# Nanobody mutations at the interface with a Haemophilus influenzae OsmC family protein

The target is an OsmC family protein from Haemophilus influenzae.

Target sequence: MKLFTPNDSISLYSQVNFDNQSLQKSAVDYFAVSILGGILSSVKAHFAQQRADIVEMEGKIWLNLANPLTLLGVRGYSEQPVINDGKIKIFISSDLTDETFTQLTQNALRYCFIYNTITKAFPLNIEFEQVL

Starting nanobody (VHH), numbered sequentially along the chain: QVQLVESGGGLVQAGGSLRLSCAASGIISDFNFLAWYRQDPGKQRALVARINSDGYTVYDDSVKGRFTISRDNAKNTVHLQMNSLKPEDTAVYYCNAIRQIPYKKYWGQGTQVTVSS

Predicted complex (target, then binder):
């Protein structure tokens, strides 16, 4: 299945994919990556605005799905599939006090379009860790 | 610090109704999510119903049409109206609140609901 954007196209795996080793991405995988990427971009922009240097940044995202067997077409499963909640872990290589780091990361979330939009639908627990 | 206190649990016959209430010591309009969870012995807590700050609700499929979550910001309470109760609804029910920024979860102490056949 192909999706077309104004500038590009994306091939989707038509079923929910729970295996990170798959070469094809499902729609849920792209959704998760978009959430994570939007948050990482907002954090990077906020640190830059506050003149706080970031050497490296990476993040991981987990989404907790309800009724995923319905999406797989398993006989006897008709309950509504939904994302119940999510968790994100973000590692930031920076040289800040714990207090300043906490203030900057929490303030970055206040101005993040993706974070503020998604958290109307389901809770999203974001944990930040400063690394050397 | 926010405290959540549940009330309204008890023993009821199958087909009956109960209304669970949760009083908060803080302002509930500050929370992004308010919810009711249930816990069966030896299992993790499971979402029963959730309401966001805009009034949008999510229900576990097993309770849709029978249970209704609501919030009263003026009285600083959240409720779970439980109709057409079944023996399988027997559990400890917990009130839950979530603030997103900073991320914080709050739990009540729980209230027992027992549905006899």
């Amino acid at each position: 299945m192909k999706l077309f954007t104004p500038n590009d196209s994306i091939s989707l795996y038509s079923q929910v994919n729970f295996d990170n080793q798959s070469l094809q991405k499902s729609a849920v995988d792209y959704f998760a990556v978009s959430i994570l990427g939007g948050i990482l971009s907002s954090v990077k922009a906020h640190f830059a605005q506050q003149r706080a240097d970031i050497v490296e940044m990476e993040g991981k995202i987990w989404l907790n799905l309800a009724n995923p067997l319905t999406l797989l077409g398993v006989r006897g499963y008709s309950e509504q599939p939904v994302i119940n909640d999510g968790k994100i872990k973000i590692f930031i290589s920076s040289d800040l006090t714990d207090e300043t780091f906490t203030q900057l990361t929490q303030n970055a979330l206040r101005y993040c379009f993706i974070y503020n939009t998604i958290t109307k639908a389901f809770p999203l627990n974001i944990e930040f860790e400063q690394v050397l | 610090q926010v405290q959540l206190v549940e009330s309204g649990g008890g023993l009821v016959q199958a087909g009956g109704s109960l209304r669970l209430s949760c009083a908060a010591s803080g302002i509930i309009s500050d929370f992004n999510f308010l919810a009711w969870y249930r816990q069966d012995p030896g299992k993790q807590r499971a979402l029963v119903a959730r309401i966001n700050s805009d009034g949008y609700t999510v229900y576990d499929d097993s309770v849709k049409g029978r249970f209704t979550i609501s919030r009263d910001n003026a009285k600083n309470t959240v409720h779970l109206q439980m109709n057409s109760l079944k023996p399988e609804d027997t559990a400890v029910y917990y009130c839950n609140a979530i603030r997103q920024i900073p991320y914080k979860k709050y739990w009540g102490q729980g209230t027992q609901v027992t549905v006899s056949s």

All structures and binding effects described here come from computed models of the complex, not from measurement.

## CDR3 and CDR2 at the target surface

Ile98→Tyr, in CDR3 of the starting nanobody, is predicted to be strongly deleterious. Ile98 rests against target Pro123, and the tyrosine variant cannot be placed on the target with confidence. A rigid aromatic ring may be too bulky for this position, although no reliable structure is available to show it. The starting design remains the incumbent, the best design so far and the parent of the next variant.

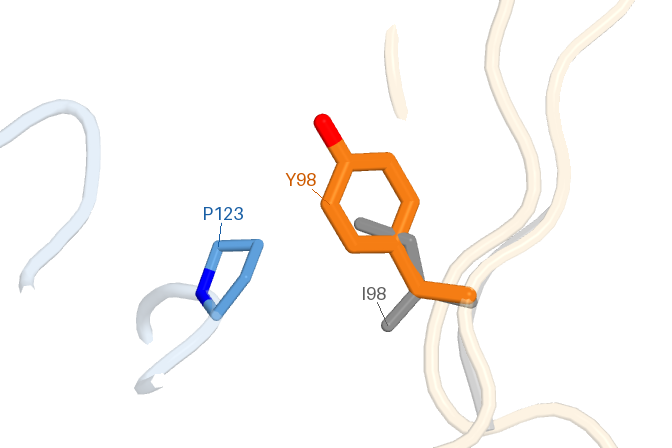
Ile98→Tyr beside target Pro123, with the old side chain in gray, the new one in orange and the target in blue. Here and below, any dashes link polar atoms that lie close in one sampled model; the text counts only contacts that most of the models share.

With Asp54→Trp in CDR2, predicted affinity decreases sharply. The aspartate forms a salt bridge with target Lys120, whereas the tryptophan variant has no dependable binding geometry. Removing the negative charge and adding a large ring probably both count against it, and the mutation is dropped.

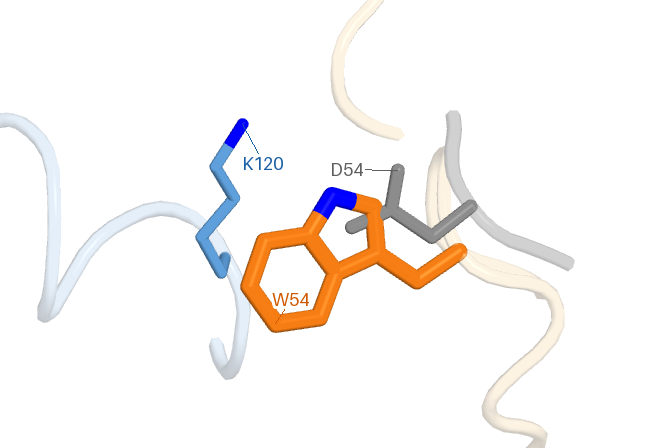
Asp54→Trp with target Lys120.

The CDR3 mutation Ile101→Trp is predicted to be neutral. Isoleucine lies against Leu109, Arg110 and Tyr115 on a helical part of the target. Tryptophan keeps Leu109 but exchanges the others for Gln106, packing against it and hydrogen bonding to its backbone. Elsewhere, binder Phe33 loses contact with target Thr119, and the salt bridge from binder Asp54 to target Lys120 disappears. Gains and losses appear to cancel, so Ile101 stays.

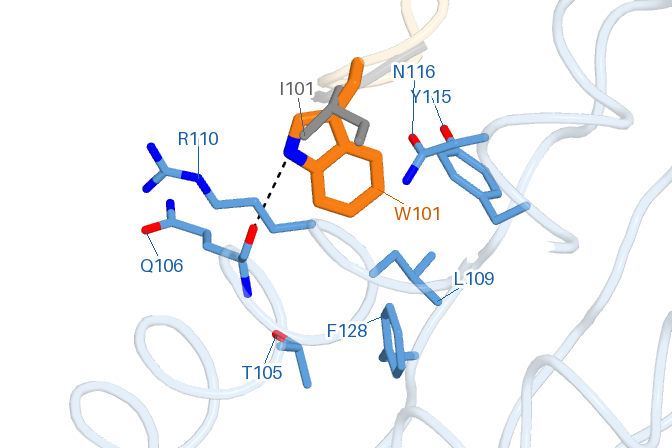
Ile101→Trp among target residues including Gln106, Leu109, Arg110 and Tyr115.

Tyr103→Ser, also in CDR3, is expected to hurt binding severely. The tyrosine covers target strand residues Leu124 and Asn125, and with serine the model no longer settles on a credible complex. Serine retains a hydroxyl group but has no ring, which suggests that the broad aromatic surface is what matters. The incumbent is unchanged.

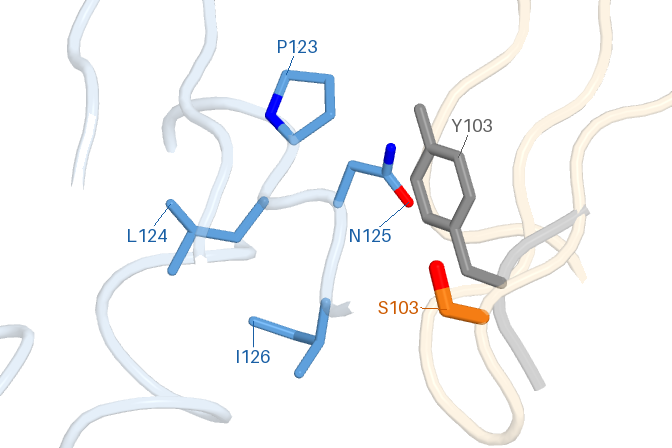
Tyr103→Ser next to target Pro123, Leu124, Asn125 and Ile126.

At the same position, Tyr103→Trp is predicted to be beneficial. Tryptophan preserves the packing on target Leu124 and Asn125 and extends it to Pro123. Proline rings commonly pack well against aromatic faces, and the larger indole plausibly covers more of this stretch. Serine, tyrosine and tryptophan thus fall in order of increasing ring surface. The Trp103 variant becomes the incumbent.

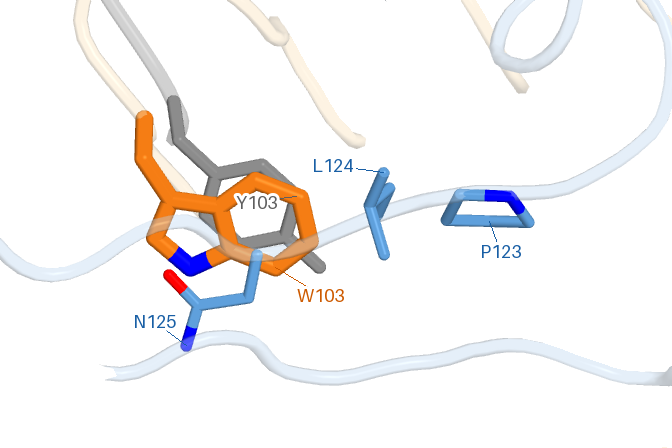
Tyr103→Trp with target Pro123, Leu124 and Asn125.

## CDR1 and the surroundings of target Pro123

Asp30→Glu in CDR1 leaves predicted affinity essentially unchanged. Neither residue makes a persistent contact with the target. Lengthening the side chain while keeping its charge seems to offer nothing here, and Asp30 is retained.

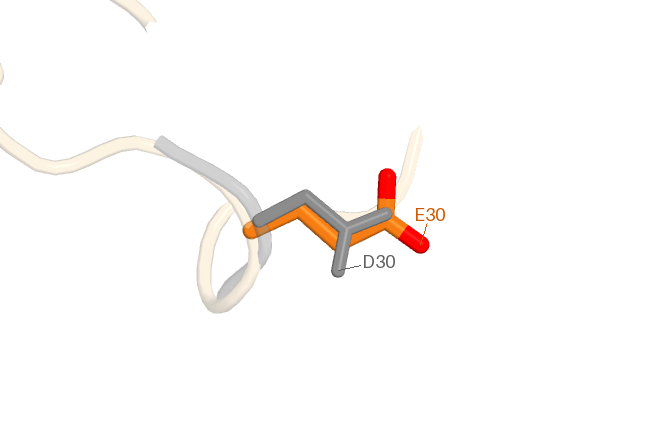
Asp30→Glu, with no target residue near enough to be drawn.

For Phe33→Ser, further along CDR1, predicted affinity decreases greatly. Phe33 spans the target segment from Thr119 to Pro123, including Lys120, Ala121 and Phe122, where a helix ends and passes into a loop. The serine variant yields no trustworthy arrangement of the two proteins. A small polar side chain presumably cannot replace the nonpolar surface of the ring, and the incumbent keeps phenylalanine.

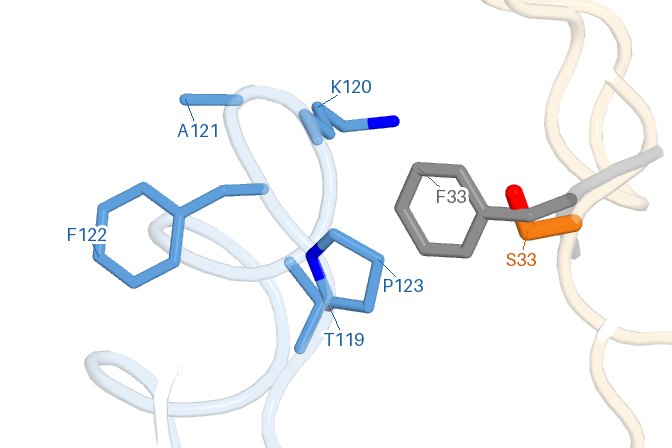
Phe33→Ser facing target Thr119, Lys120, Ala121, Phe122 and Pro123.

Ile98→Ser in CDR3 is expected to hurt considerably. The isoleucine contact with target Pro123 gives way to a complex too uncertain to interpret. Since both a larger aromatic residue and a smaller polar one fare poorly, the position may need a nonpolar side chain of moderate size. Serine is not carried forward.

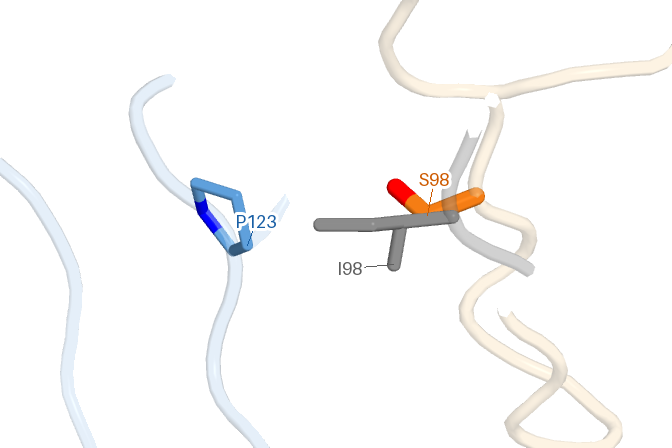
Ile98→Ser near target Pro123.

## CDR2 and the target strand from Val82 to Asn84

Val58→Arg in CDR2 is expected to help binding. Valine has no lasting contact with the target. Arginine reaches a target strand, where it lies against Val82 and hydrogen bonds to the backbone of Ile83 and to Asn84. Its long aliphatic stem and terminal hydrogen bond donors suit a site that mixes nonpolar surface with polar acceptors. No salt bridge is involved, so reach and hydrogen bonding are the likely source of the gain. Arg58 joins Trp103 in the new incumbent.

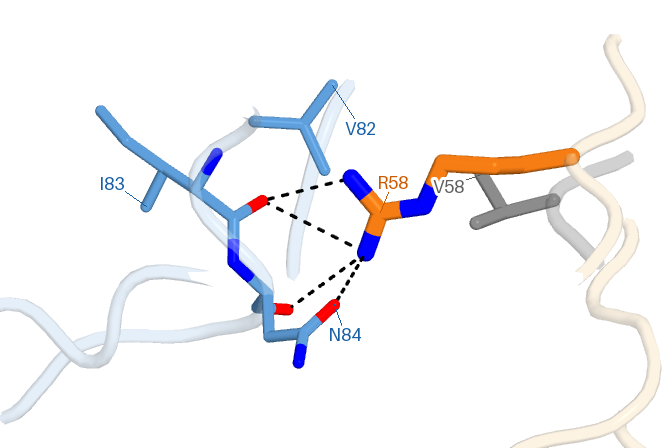
Val58→Arg alongside target Val82, Ile83 and Asn84.

## CDR3 between target Gln106 and Leu124

Ile98→Val is predicted to be neutral. Valine, shorter by one carbon, only grazes target Pro123, against which isoleucine packs. The weaker contact has no evident cost, so a compact, branched, nonpolar side chain may matter more than close packing on the proline itself. The incumbent retains isoleucine.

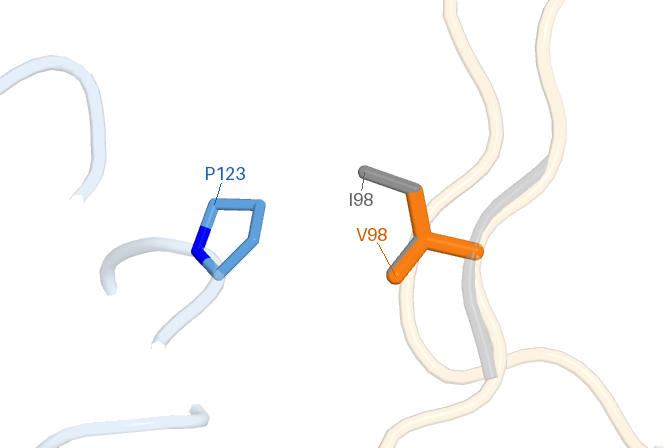
Ile98→Val beside target Pro123.

Predicted affinity increases with Gln100→Leu. Glutamine hydrogen bonds to target Tyr115 and to the backbone of Leu124, and it packs against Thr119. Leucine gives up these hydrogen bonds and makes nonpolar contact with Tyr115 and Thr119. Burying an amide carries a cost in lost hydration that its hydrogen bonds do not always repay, which may be why a hydrocarbon of similar size does better. The incumbent now carries Arg58, Leu100 and Trp103.

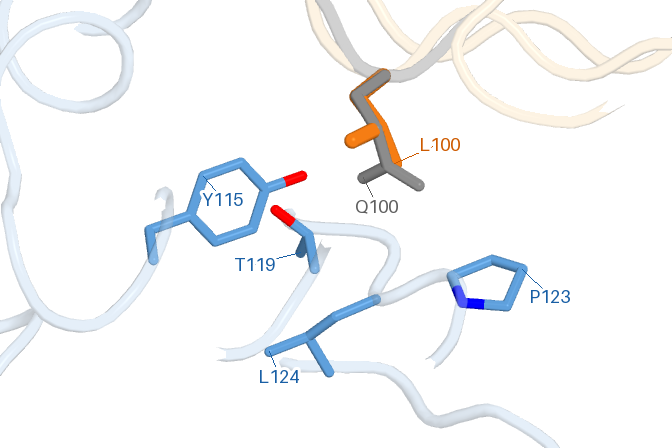
Gln100→Leu among target Tyr115, Thr119, Pro123 and Leu124.

Pro102→Leu is predicted to be highly deleterious. Proline touches Gln106 in a target helix, and the leucine variant has no reliably modelled position on the target. That modest contact hardly explains so large an effect. Proline also restricts the backbone, so it may hold CDR3 in the shape that presents the neighbouring side chains. Pro102 is kept.

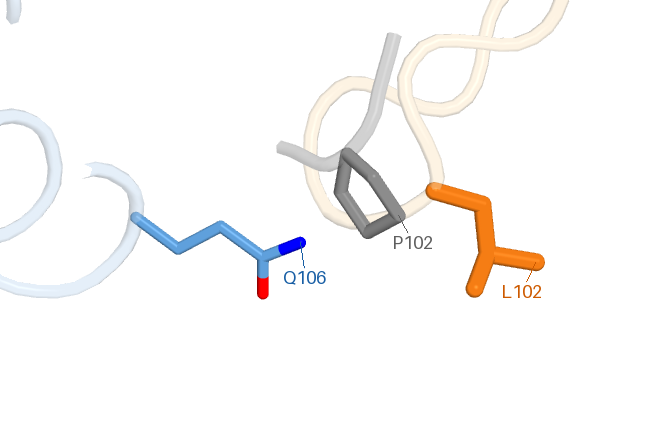
Pro102→Leu with target Gln106, the variant being superimposed on the pose of the earlier design.

## The CDR loops at target Gln106 and Thr119 to Pro123

Asn52→Thr in CDR2 is expected to hurt binding. Asparagine hydrogen bonds to the backbone of target Lys120, whereas threonine makes only marginal contact with that residue. Although threonine is also polar, its hydroxyl sits closer to the main chain and probably falls short of the same partner. The mutation is not adopted.

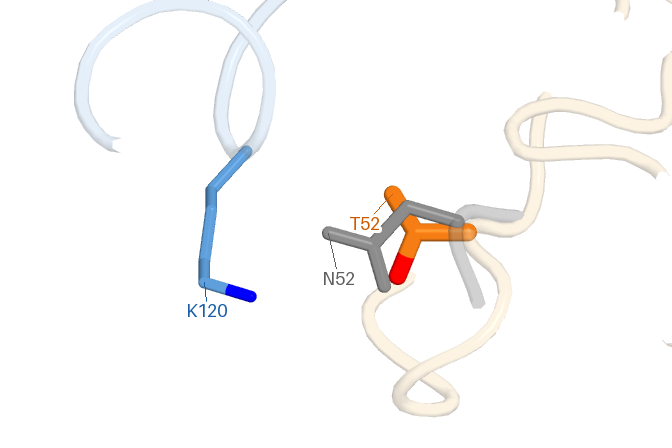
Asn52→Thr near target Lys120.

With Pro102→Arg in CDR3, predicted affinity decreases steeply. Arginine still packs against target Gln106, but the adjacent binder residue, Ile101, loses its contacts with target Leu109, Arg110 and Tyr115. The visible damage therefore lies next to the mutated site. Together with the leucine result, this supports the inference that proline shapes the loop and positions Ile101. The incumbent stands.

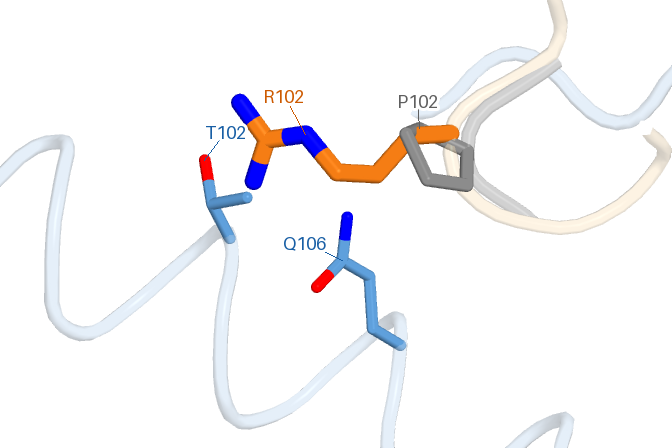
Pro102→Arg with target Thr102 and Gln106.

Ile98→Tyr, now made in the incumbent carrying Arg58, Leu100 and Trp103, is predicted to be strongly deleterious. In this background a complex can be modelled, and tyrosine packs on target Pro123 as isoleucine does. Binder Leu100 also comes into contact with Pro123, while binder Arg58 loses its hydrogen bond to the backbone of target Ile83. These changes suggest that the ring shifts the fit of the nanobody, though they do not fully account for the size of the penalty. Ile98 remains.

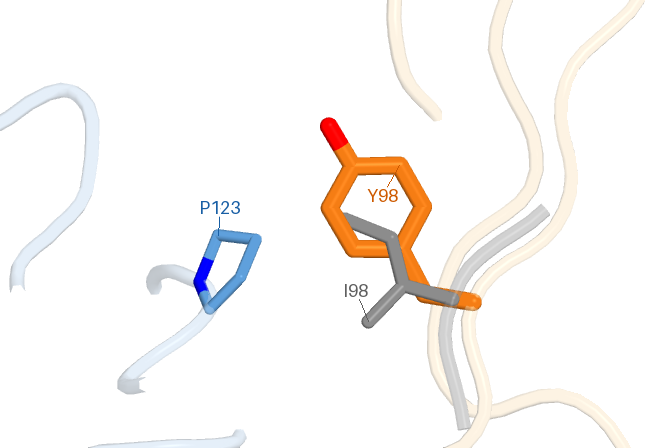
Ile98→Tyr beside target Pro123.

Phe33→Ile in CDR1 is expected to hurt substantially. In the incumbent, the ring lies against target Thr119, Ala121, Phe122 and Pro123, and with isoleucine the placement of the nanobody becomes uncertain. Hydrophobicity alone thus seems insufficient, as a smaller branched side chain lacks the flat face of phenylalanine. The variant is set aside.

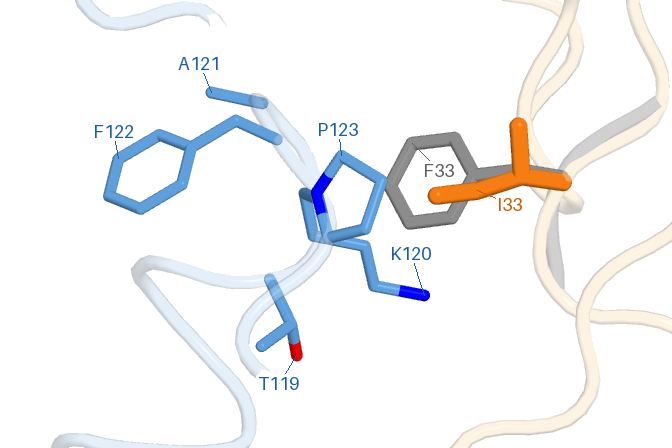
Phe33→Ile with target residues Thr119 to Pro123, the variant being superimposed on the pose of the earlier design.

The CDR2 mutation Asp54→His is predicted to be deleterious. Aspartate both packs against target Lys120 and pairs with its positive charge. Histidine keeps the packing but cannot form the salt bridge, which points to the charge as the useful feature. The penalty is milder than that seen earlier with tryptophan, perhaps because the smaller ring is easier to accommodate. Asp54 is retained.

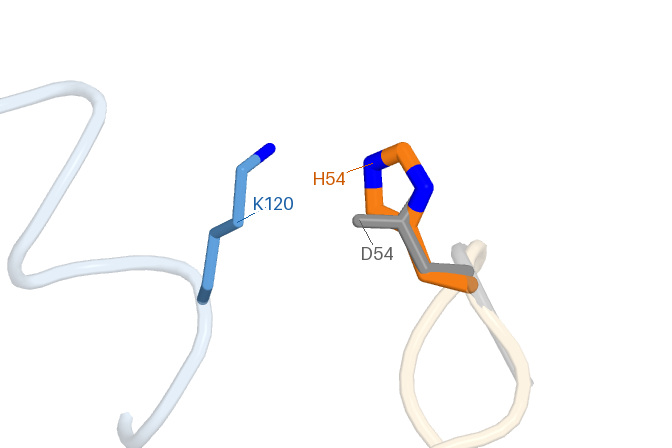
Asp54→His with target Lys120.

Phe33→Arg in CDR1 brings a large decrease in predicted affinity. The packing of phenylalanine on target Thr119, Ala121, Phe122 and Pro123 has no interpretable counterpart, because the arginine variant gives no convincing complex. Arginine is large but flexible and charged, and probably matches this mostly nonpolar patch poorly. As with serine and isoleucine, loss of the aromatic ring is a likely cause, and the incumbent is unchanged.

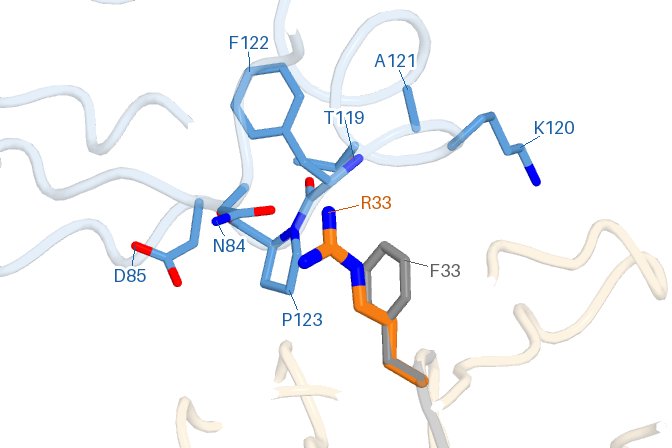
Phe33→Arg with target Asn84, Asp85 and the segment from Thr119 to Pro123.

## The final design and the preferences of the target

The best design overall combines Val58→Arg, Gln100→Leu and Tyr103→Trp. It is predicted to bind far better than the starting nanobody, although confidence in its modelled interface is only moderate.

Final sequence: QVQLVESGGGLVQAGGSLRLSCAASGIISDFNFLAWYRQDPGKQRALVARINSDGYTRYDDSVKGRFTISRDNAKNTVHLQMNSLKPEDTAVYYCNAIRLIPWKKYWGQGTQVTVSS

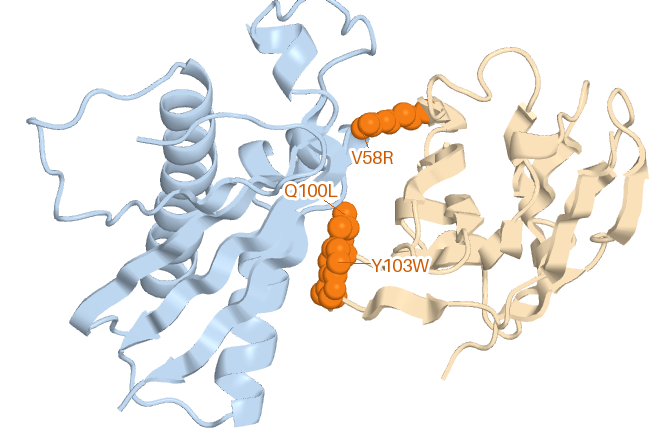
The whole final complex, with the target in pale blue, the nanobody in pale orange and the side chains that differ from the start as orange spheres.

The predictions favor nonpolar coverage of the target around Pro123. This means phenylalanine at binder position 33 against the segment from Thr119 to Pro123, a large aromatic at 103 over Pro123 to Asn125, and isoleucine or valine at 98. Against the helical surface of the target, they favor leucine over glutamine at binder position 100, facing Tyr115 and Thr119. Binder position 101 accepts isoleucine or tryptophan, while 102 prefers proline, apparently for loop shape.

The favored polar contacts are specific. Target Lys120 is best served by a negative charge at binder position 54 and by asparagine at 52 for its backbone. The target strand from Val82 to Asn84 rewards a long hydrogen bond donor, arginine, at binder position 58. Binder Arg50 and Lys64 also hydrogen bond to target Asn84 and Gln80, respectively, and binder Asp61 sits near the like-charged target Glu79, but the effects of these positions are untested.

The predictions argue against removing the aromatic ring at binder position 33 or 103, placing tyrosine or serine at 98, replacing Pro102, and giving up either polar interaction with target Lys120. They also indicate that added contacts are worth little when they displace existing ones elsewhere in the interface.